Interviewer: How does a protein grip a surface crowded with carboxylates, which are costly to pull away from water, and broken up by a few greasy side chains? That is the problem at this mostly helical site on a TraR/DksA family transcriptional regulator from Gammaproteobacteria.

The target sequence is: MDTKQIKNKLLAQRAELLRRVAAIKADFAQGKPADFSEQTTESENDDVLRSLRLEAETEIRQINRALEQIDAGEYGTCERCGDAIPAGRLEAIPEATLCTRCA

The starting design, a 75-residue minibinder, is: QEEESEEERRRRREERMLRIFEFLMRHFRGTGGEDSEKIRENFSRYIELVENGELTDSGFSDIIRYFRQQIRRRR

Here is the predicted structure of the unmutated complex.
């Protein structure tokens, strides 16, 4: 794999995820109704949005770790056990820093 | 000023439902879980139900609860 191509793909993925996080934050900033009858529905909406934001932020952190591995010349090595990360896994998940067993 | 009419409250809720569906659609489109075209078709149908006033609060909750369980998709 060409590490320059992988790095560009990771940067594009991170940019999209950052836009998602910003859009979710903007939704939270719009305020909520004070009506108690809507509290349960709004709580479920907030939970979904928190889950989406948390997952996006987790993916951003994984991308940052993978970018660090590229810069260090260590891309493709599991950061937990040191084994090579399978090529098929890296093709599907370029931001992976753990092999299948350690994930 | 401090109170919404019933119709204004309904519209605001529906607008947020549509935004949440868009956030979900973007999440699943950008990852390799399900067929992204099939996911887009499902969300188009849900959006139509909201816009027609045909999606109940419990129906919406069932849908977002289902997809919330699937948000984690990269290991």
């Amino acid at each position: 794999m060409d590490t320059k191509q992988i790095k560009n793909k990771l940067l594009a993925q991170r940019a999209e995820l950052l836009r998602r996080v910003a859009a979710i934050k903007a939704d939270f900033a719009q305020g909520k109704p004070a009506d108690f009858s809507e509290q349960t529905t709004e709580s479920e909406n907030d939970d979904v949005l928190r889950s989406l934001r948390l997952e996006a932020e987790t993916e951003i952190r994984q991308i940052n770790r993978a970018l660090e591995q590229i810069d260090a010349g260590e891309y493709g090595t599991c950061e937990r056990c040191g084994d090579a990360i399978p090529a098929g896994r890296l093709e599907a998940i370029p931001e992976a820093t753990l092999c299948t067993r350690c994930a | 000023q401090e109170e919404e009419s019933e119709e204004e409250r309904r519209r605001r809720r529906e607008e947020r439902m549509l935004r949440i569906f868009e956030f979900l659609m973007r999440h699943f489109r950008g990852t390799g879980g399900e067929d992204s075209e099939k996911i887009r078709e499902n969300f188009s149908r849900y959006i139509e139900l909201v816009e027609n006033g045909e999606l109940t609060d419990s129906g919406f909750s069932d849908i977002i609860r289902y997809f919330r369980q699937q948000i984690r998709r990269r290991r």

Designer: The binder meets it mainly with its first and third helices. All structures and binding effects here are computed predictions, not laboratory measurements. Each mutant is compared with the reference, the best design so far.

Interviewer: What does H27A do, in the binder's first helix?

Designer: It is predicted to impair binding severely. The binder's His27 rests against the target's Leu52 and Glu55, and with alanine no reliable complex emerges. A methyl group probably leaves too much of that surface uncovered.

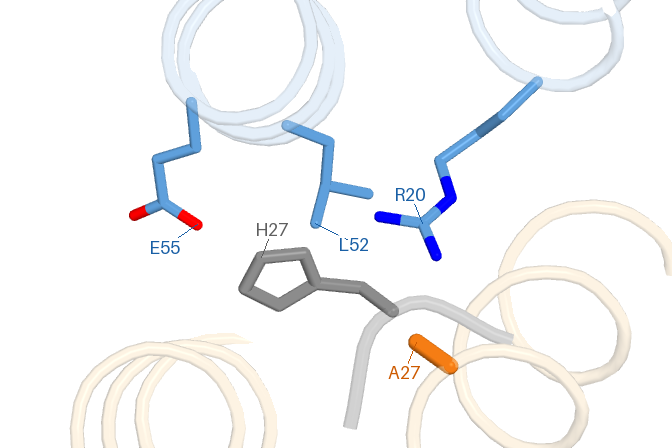
H27A near the target's Arg20, Leu52 and Glu55, with the old side chain gray, the new one orange and target residues blue. Only one of the repeated predictions is pictured each time, with dashes for its possible hydrogen bonds; the discussion ignores those that don't recur across predictions.

Interviewer: And T31K, a turn further along?

Designer: Binding is predicted to improve. Threonine has no steady partner, whereas the longer, positive lysine forms a salt bridge with the target's Glu59. The binder's Arg68 also gains one with Asp47. This becomes the reference.

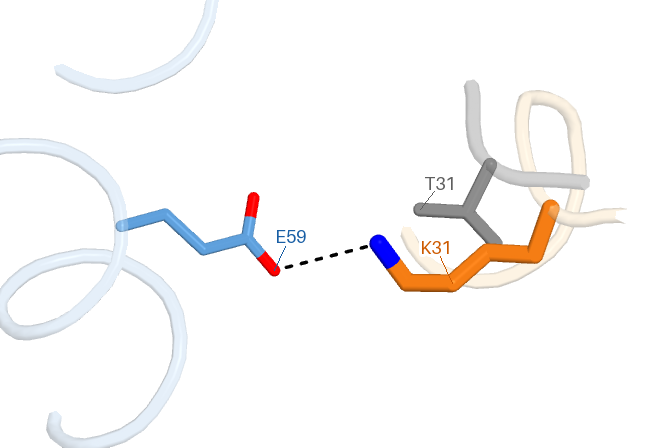
T31K with the target's Glu59.

Interviewer: What about H27A with that lysine present?

Designer: Again it is predicted to impair binding severely. The contacts with the target's Leu52 and Glu55 give way to an uncertain placement, so the lysine apparently cannot compensate.

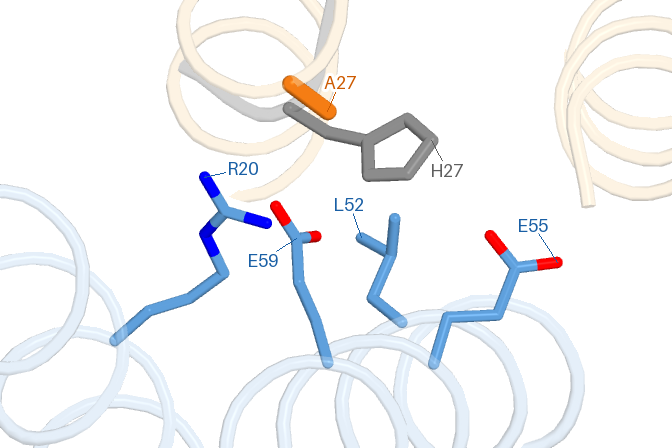
H27A with the target's Arg20, Leu52, Glu55 and Glu59.

Interviewer: How does R68M fare, in the third helix?

Designer: The prediction is that it greatly impairs binding. Methionine keeps arginine's contacts with the target's Asp47 and Val48 and adds Ser51, but cannot form the Asp47 salt bridge. The binder's Ile71 loses Ser51, and its Arg26 loses a backbone hydrogen bond with Arg20. Which loss matters is unclear.

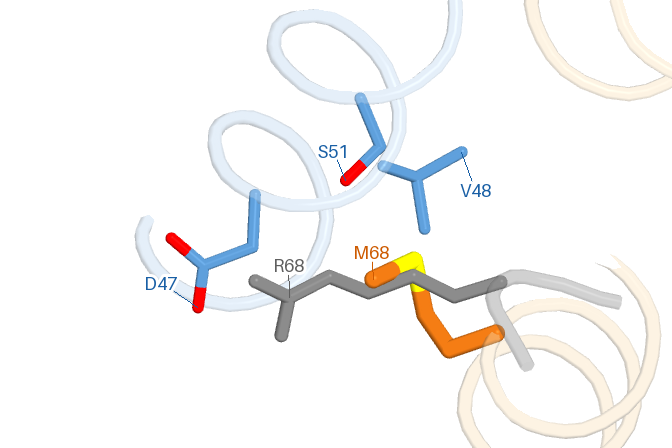
R68M with the target's Asp47, Val48 and Ser51.

Interviewer: M17Q, in the first helix?

Designer: Predicted binding is about the same. Neither side chain steadily touches the target, although the binder's Arg13 loses contact with Glu38. The reference stays.

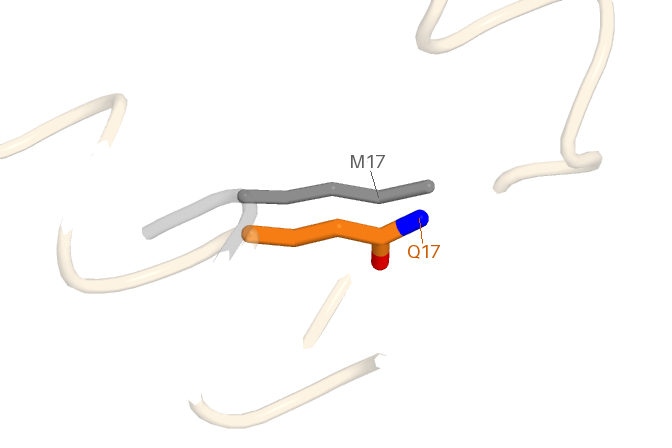
M17Q, with no target residue close enough to draw.

Interviewer: What follows from R12Q?

Designer: That change is predicted to impair binding sharply. The binder's Arg12 only grazes the target's Lys32, and glutamine has no steady contact. So small a difference doesn't explain the result.

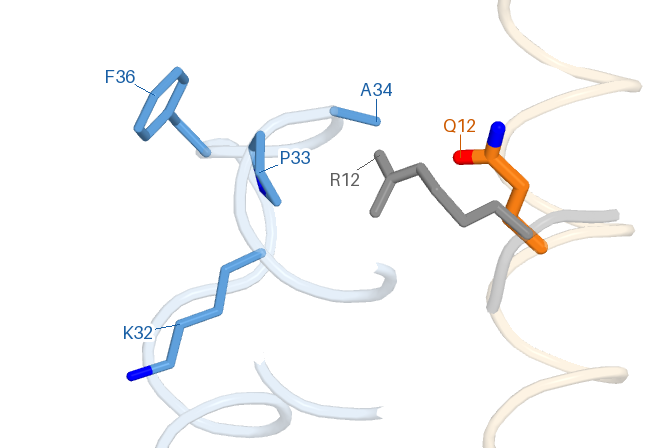
R12Q with the target's Lys32, Pro33, Ala34 and Phe36.

Interviewer: And R16G?

Designer: It is predicted to impair binding heavily. The binder's Arg16 forms salt bridges with the target's Asp27, Glu42 and Asp46, and with glycine the model finds no trustworthy arrangement. Glycine offers that acidic cluster no countercharge and may also loosen the helix.

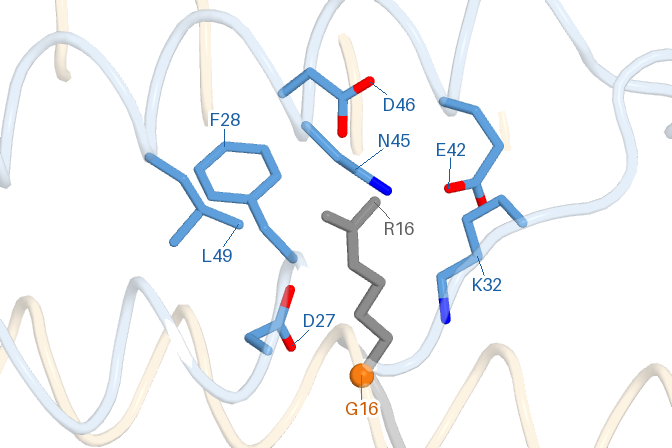
R16G laid onto the earlier design's pose, with the target's Asp27, Phe28, Lys32, Glu42, Asn45, Asp46 and Leu49.

Interviewer: What about reversing a charge with R26E?

Designer: Predicted binding hardly moves. The binder's Arg26 has a salt bridge with the target's Glu16 and a backbone hydrogen bond with Arg20, while glutamate merely brushes Arg20. Those links seem dispensable, though the reference keeps arginine.

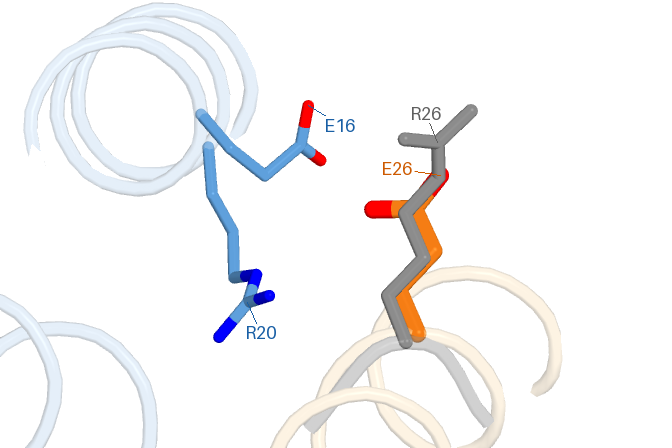
R26E with the target's Glu16 and Arg20.

Interviewer: How does H27Y do?

Designer: Tyrosine is predicted to impair binding severely. Histidine's fit against the target's Leu52 and Glu55 is replaced by no dependable binding mode. Since both smaller and larger side chains fare badly, I infer that histidine's particular size and polarity suit this spot.

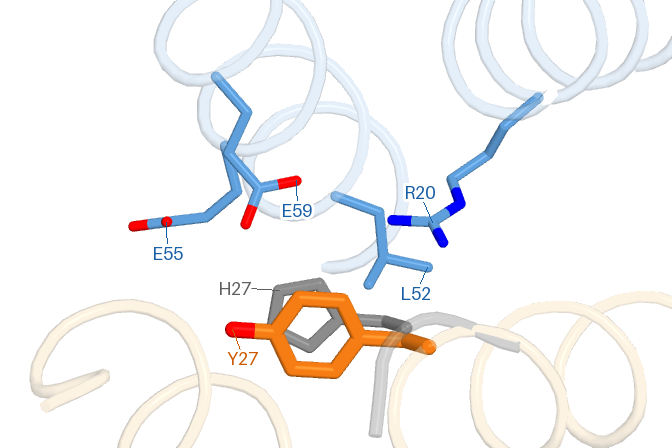
H27Y with the target's Arg20, Leu52, Glu55 and Glu59.

Interviewer: And R68N?

Designer: Binding is predicted to be essentially unchanged, so the reference stands. Asparagine gives up the target's Asp47, keeps Val48 and hydrogen-bonds to Ser51. The binder's Arg26 again loses its backbone bond. Neither that loss nor the missing salt bridge, then, explains methionine's result alone. This position may simply prefer a polar group.

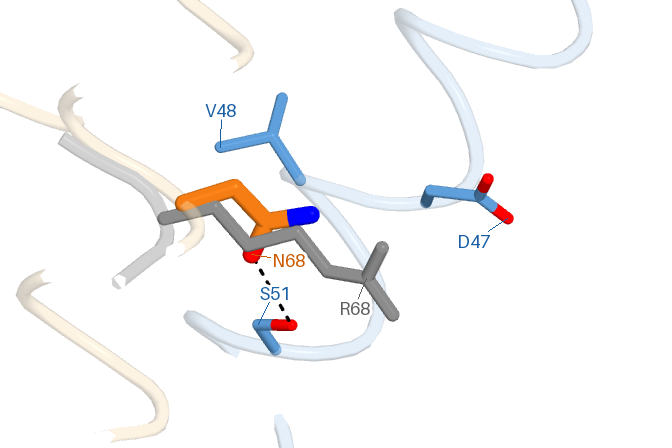
R68N with the target's Asp47, Val48 and Ser51.

Interviewer: What does F60Y do, in the third helix?

Designer: It is predicted to improve binding. Phenylalanine only skims the target's Thr41 and Asn45, while tyrosine sits against both and hydrogen-bonds to Asn45. Its hydroxyl plausibly suits this polar patch. The binder's Arg12 also gains a salt bridge with Glu38, and its Leu24 reaches Val48. This is the new reference.

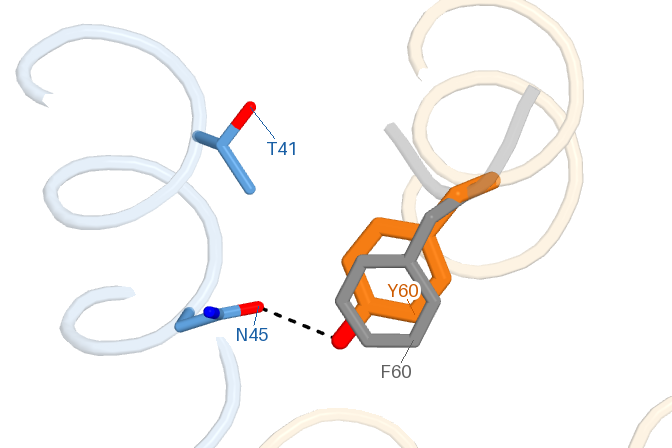
F60Y with the target's Thr41 and Asn45.

Interviewer: R9Q, early in the first helix?

Designer: Glutamine is predicted to impair binding. The binder's Arg9 loses its salt bridge with the target's Asp35, and the new Arg12 and Leu24 contacts also disappear. The charge may help hold this end of the helix in place.

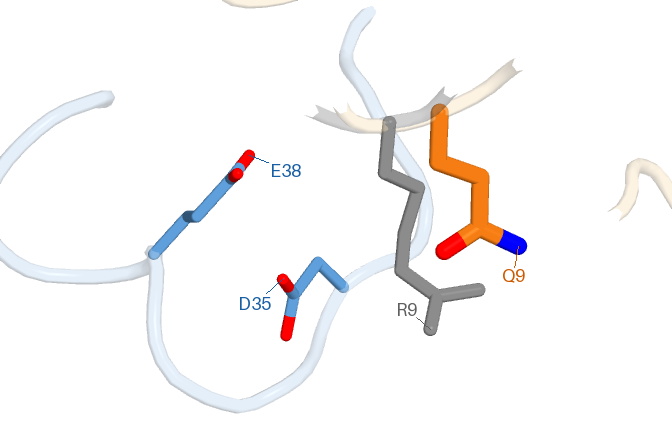
R9Q with the target's Asp35 and Glu38.

Interviewer: What happens with F23L/E51K/S61I/I64L?

Designer: Together they are predicted to improve binding, and all enter the reference. The binder's Leu23 touches the target's Ala23, Ile24 and Leu49 more lightly than phenylalanine does, and grazes Arg20 and Leu52. Position 51, in the second helix, has no steady contact either way. Ile61 trades serine's hydrogen bond with the target's Glu44 for packing against Thr41 and Glu44. Leu64 keeps Glu44 and Val48 and adds Asn45. The binder's Arg16, Arg19 and Arg65 gain contacts too. The helices may seat better, but no single change can take the credit.

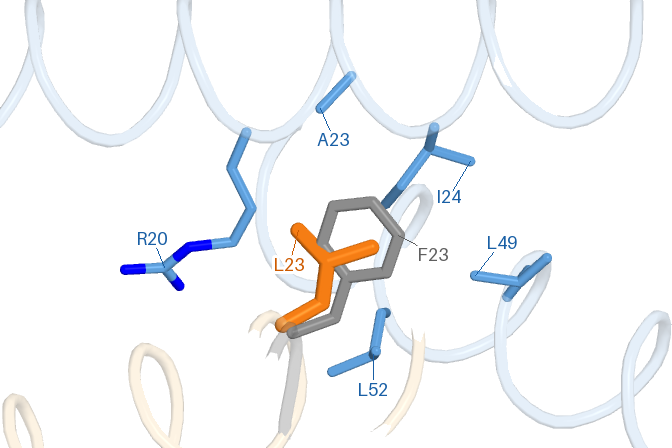
F23L with the target's Arg20, Ala23, Ile24, Leu49 and Leu52.

Interviewer: And K31I?

Designer: No real shift in binding is predicted. The binder's Lys31 now bridges to the target's Glu55 and Glu59, and isoleucine loses both, while the binder's Arg13 gains a salt bridge with Glu38. That may compensate, or lysine may matter less in this background. The reference keeps it.

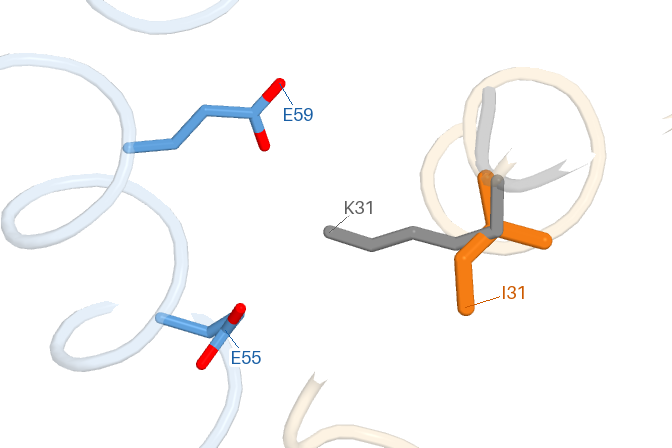
K31I with the target's Glu55 and Glu59.

Interviewer: How about L24Y, in the first helix?

Designer: The model predicts that it impairs binding drastically. The binder's Leu24 nestles against the target's Val48 and Leu52, and with tyrosine the complex cannot be placed with confidence. A bulky ring with a hydroxyl probably fits this greasy patch poorly.

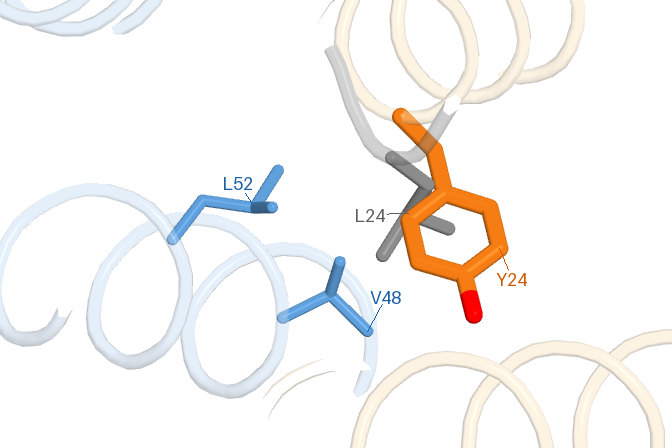
L24Y with the target's Val48 and Leu52.

Interviewer: What comes of R12E/L24T/L64S/R65K?

Designer: The set is predicted to impair binding greatly. The binder's Glu12 loses the target's Lys32, and Thr24 only brushes Val48 and Leu52. Ser64 keeps Glu44 but drops Asn45 and Val48, while Lys65 lacks arginine's salt bridge with Glu44. New contacts from the binder's Ile20, Asp57 and Arg68 don't make up for it. Thinner hydrophobic packing is a plausible cause, but the changes cannot be separated.

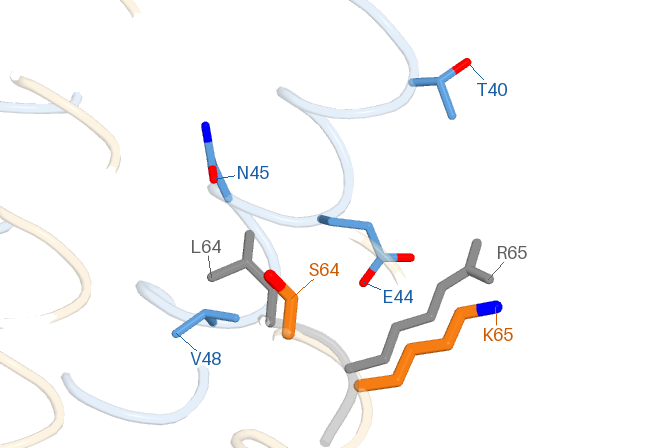
L64S and R65K with the target's Thr40, Glu44, Asn45 and Val48.

Interviewer: And R68M on the present reference?

Designer: It is predicted to impair binding, though less than before. Arginine here touches the target's Asp47 and Val48 without a salt bridge. Methionine again adds Ser51 while the binder's Ile71 loses it, and the binder's Arg12 loses Lys32. Methionine may be crowding Ile71, a loss not seen with asparagine.

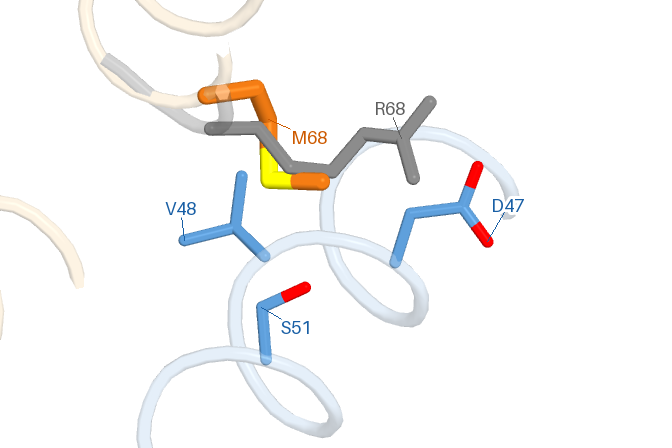
R68M with the target's Asp47, Val48 and Ser51.

Interviewer: E3G, in the binder's opening loop?

Designer: Predicted binding stays level, and the reference is retained. Neither residue has a steady target contact. The binder's Arg12 loses Lys32 here too, so that contact alone seems to matter little.

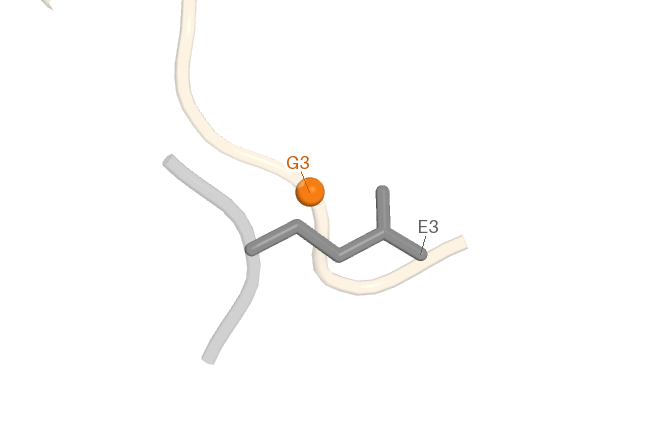
E3G, with no target residue close enough to draw.

Interviewer: What about I20L, in the first helix?

Designer: This is predicted to impair binding strongly. The binder's Ile20 lies against the target's Asn45 and Leu49, whereas leucine contacts Val48 and Leu49. The binder's Arg12 loses Lys32, Arg16 loses its packing against Asp27, and Arg19 its hydrogen bond to Gln30. The two side chains are isomers, so the branch position probably affects how the helix sits.

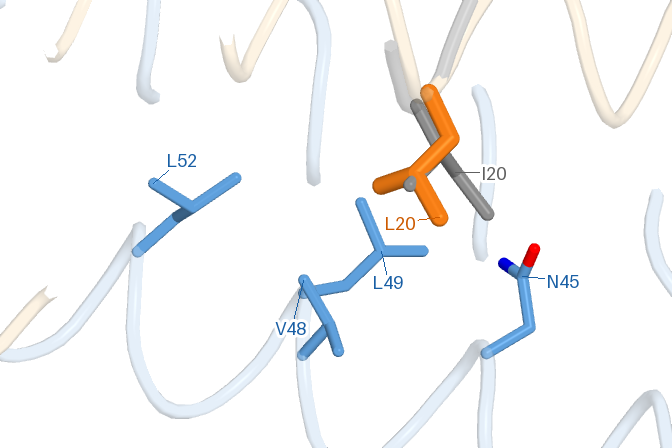
I20L with the target's Asn45, Val48, Leu49 and Leu52.

Interviewer: Which design comes out best overall?

Designer: The one carrying F23L/T31K/E51K/F60Y/S61I/I64L. It is predicted to improve binding greatly over the start, with a confidently modelled interface.

Its sequence is: QEEESEEERRRRREERMLRIFELLMRHFRGKGGEDSEKIRENFSRYIELVKNGELTDSGYIDILRYFRQQIRRRR

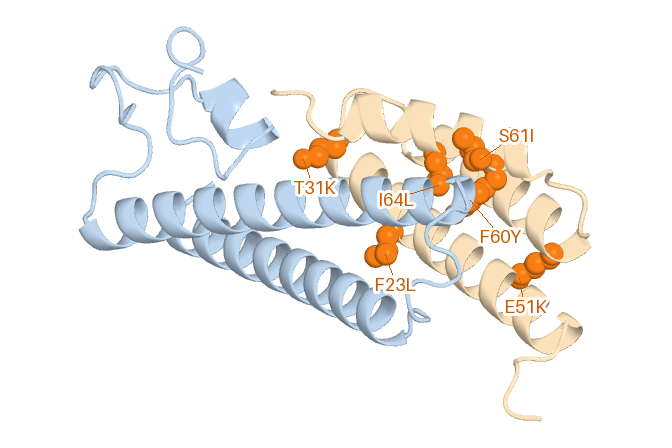
The final complex, with the target pale blue, the binder pale orange and side chains that differ from the start as orange spheres.

Interviewer: So what does this target want from a binder?

Designer: The predictions favor a closely fitted hydrophobic center with charged and polar residues around it. In the first helix, that means Ile20 against the target's Asn45 and Leu49, Leu24 against Val48 and Leu52, and His27 against Leu52 and Glu55. The binder's Arg16 should face the target's Asp27, Glu42 and Asp46. Arginines at binder positions 9 and 12 are favored too, though Arg12's role is unexplained. Lysine at 31 helps initially but later appears replaceable.

In the third helix, they favor tyrosine at 60, hydrogen-bonded to the target's Asn45, and arginine or asparagine at 68. Ile61 and Leu64 cover the target's surface from Thr41 to Val48, but are supported only as part of a group.

The changes to avoid are glycine at binder position 16, leucine at 20, tyrosine at 24, alanine or tyrosine at 27, methionine at 68, and glutamine at 9 or 12. Positions 3, 17 and 26 tolerate the substitutions tried.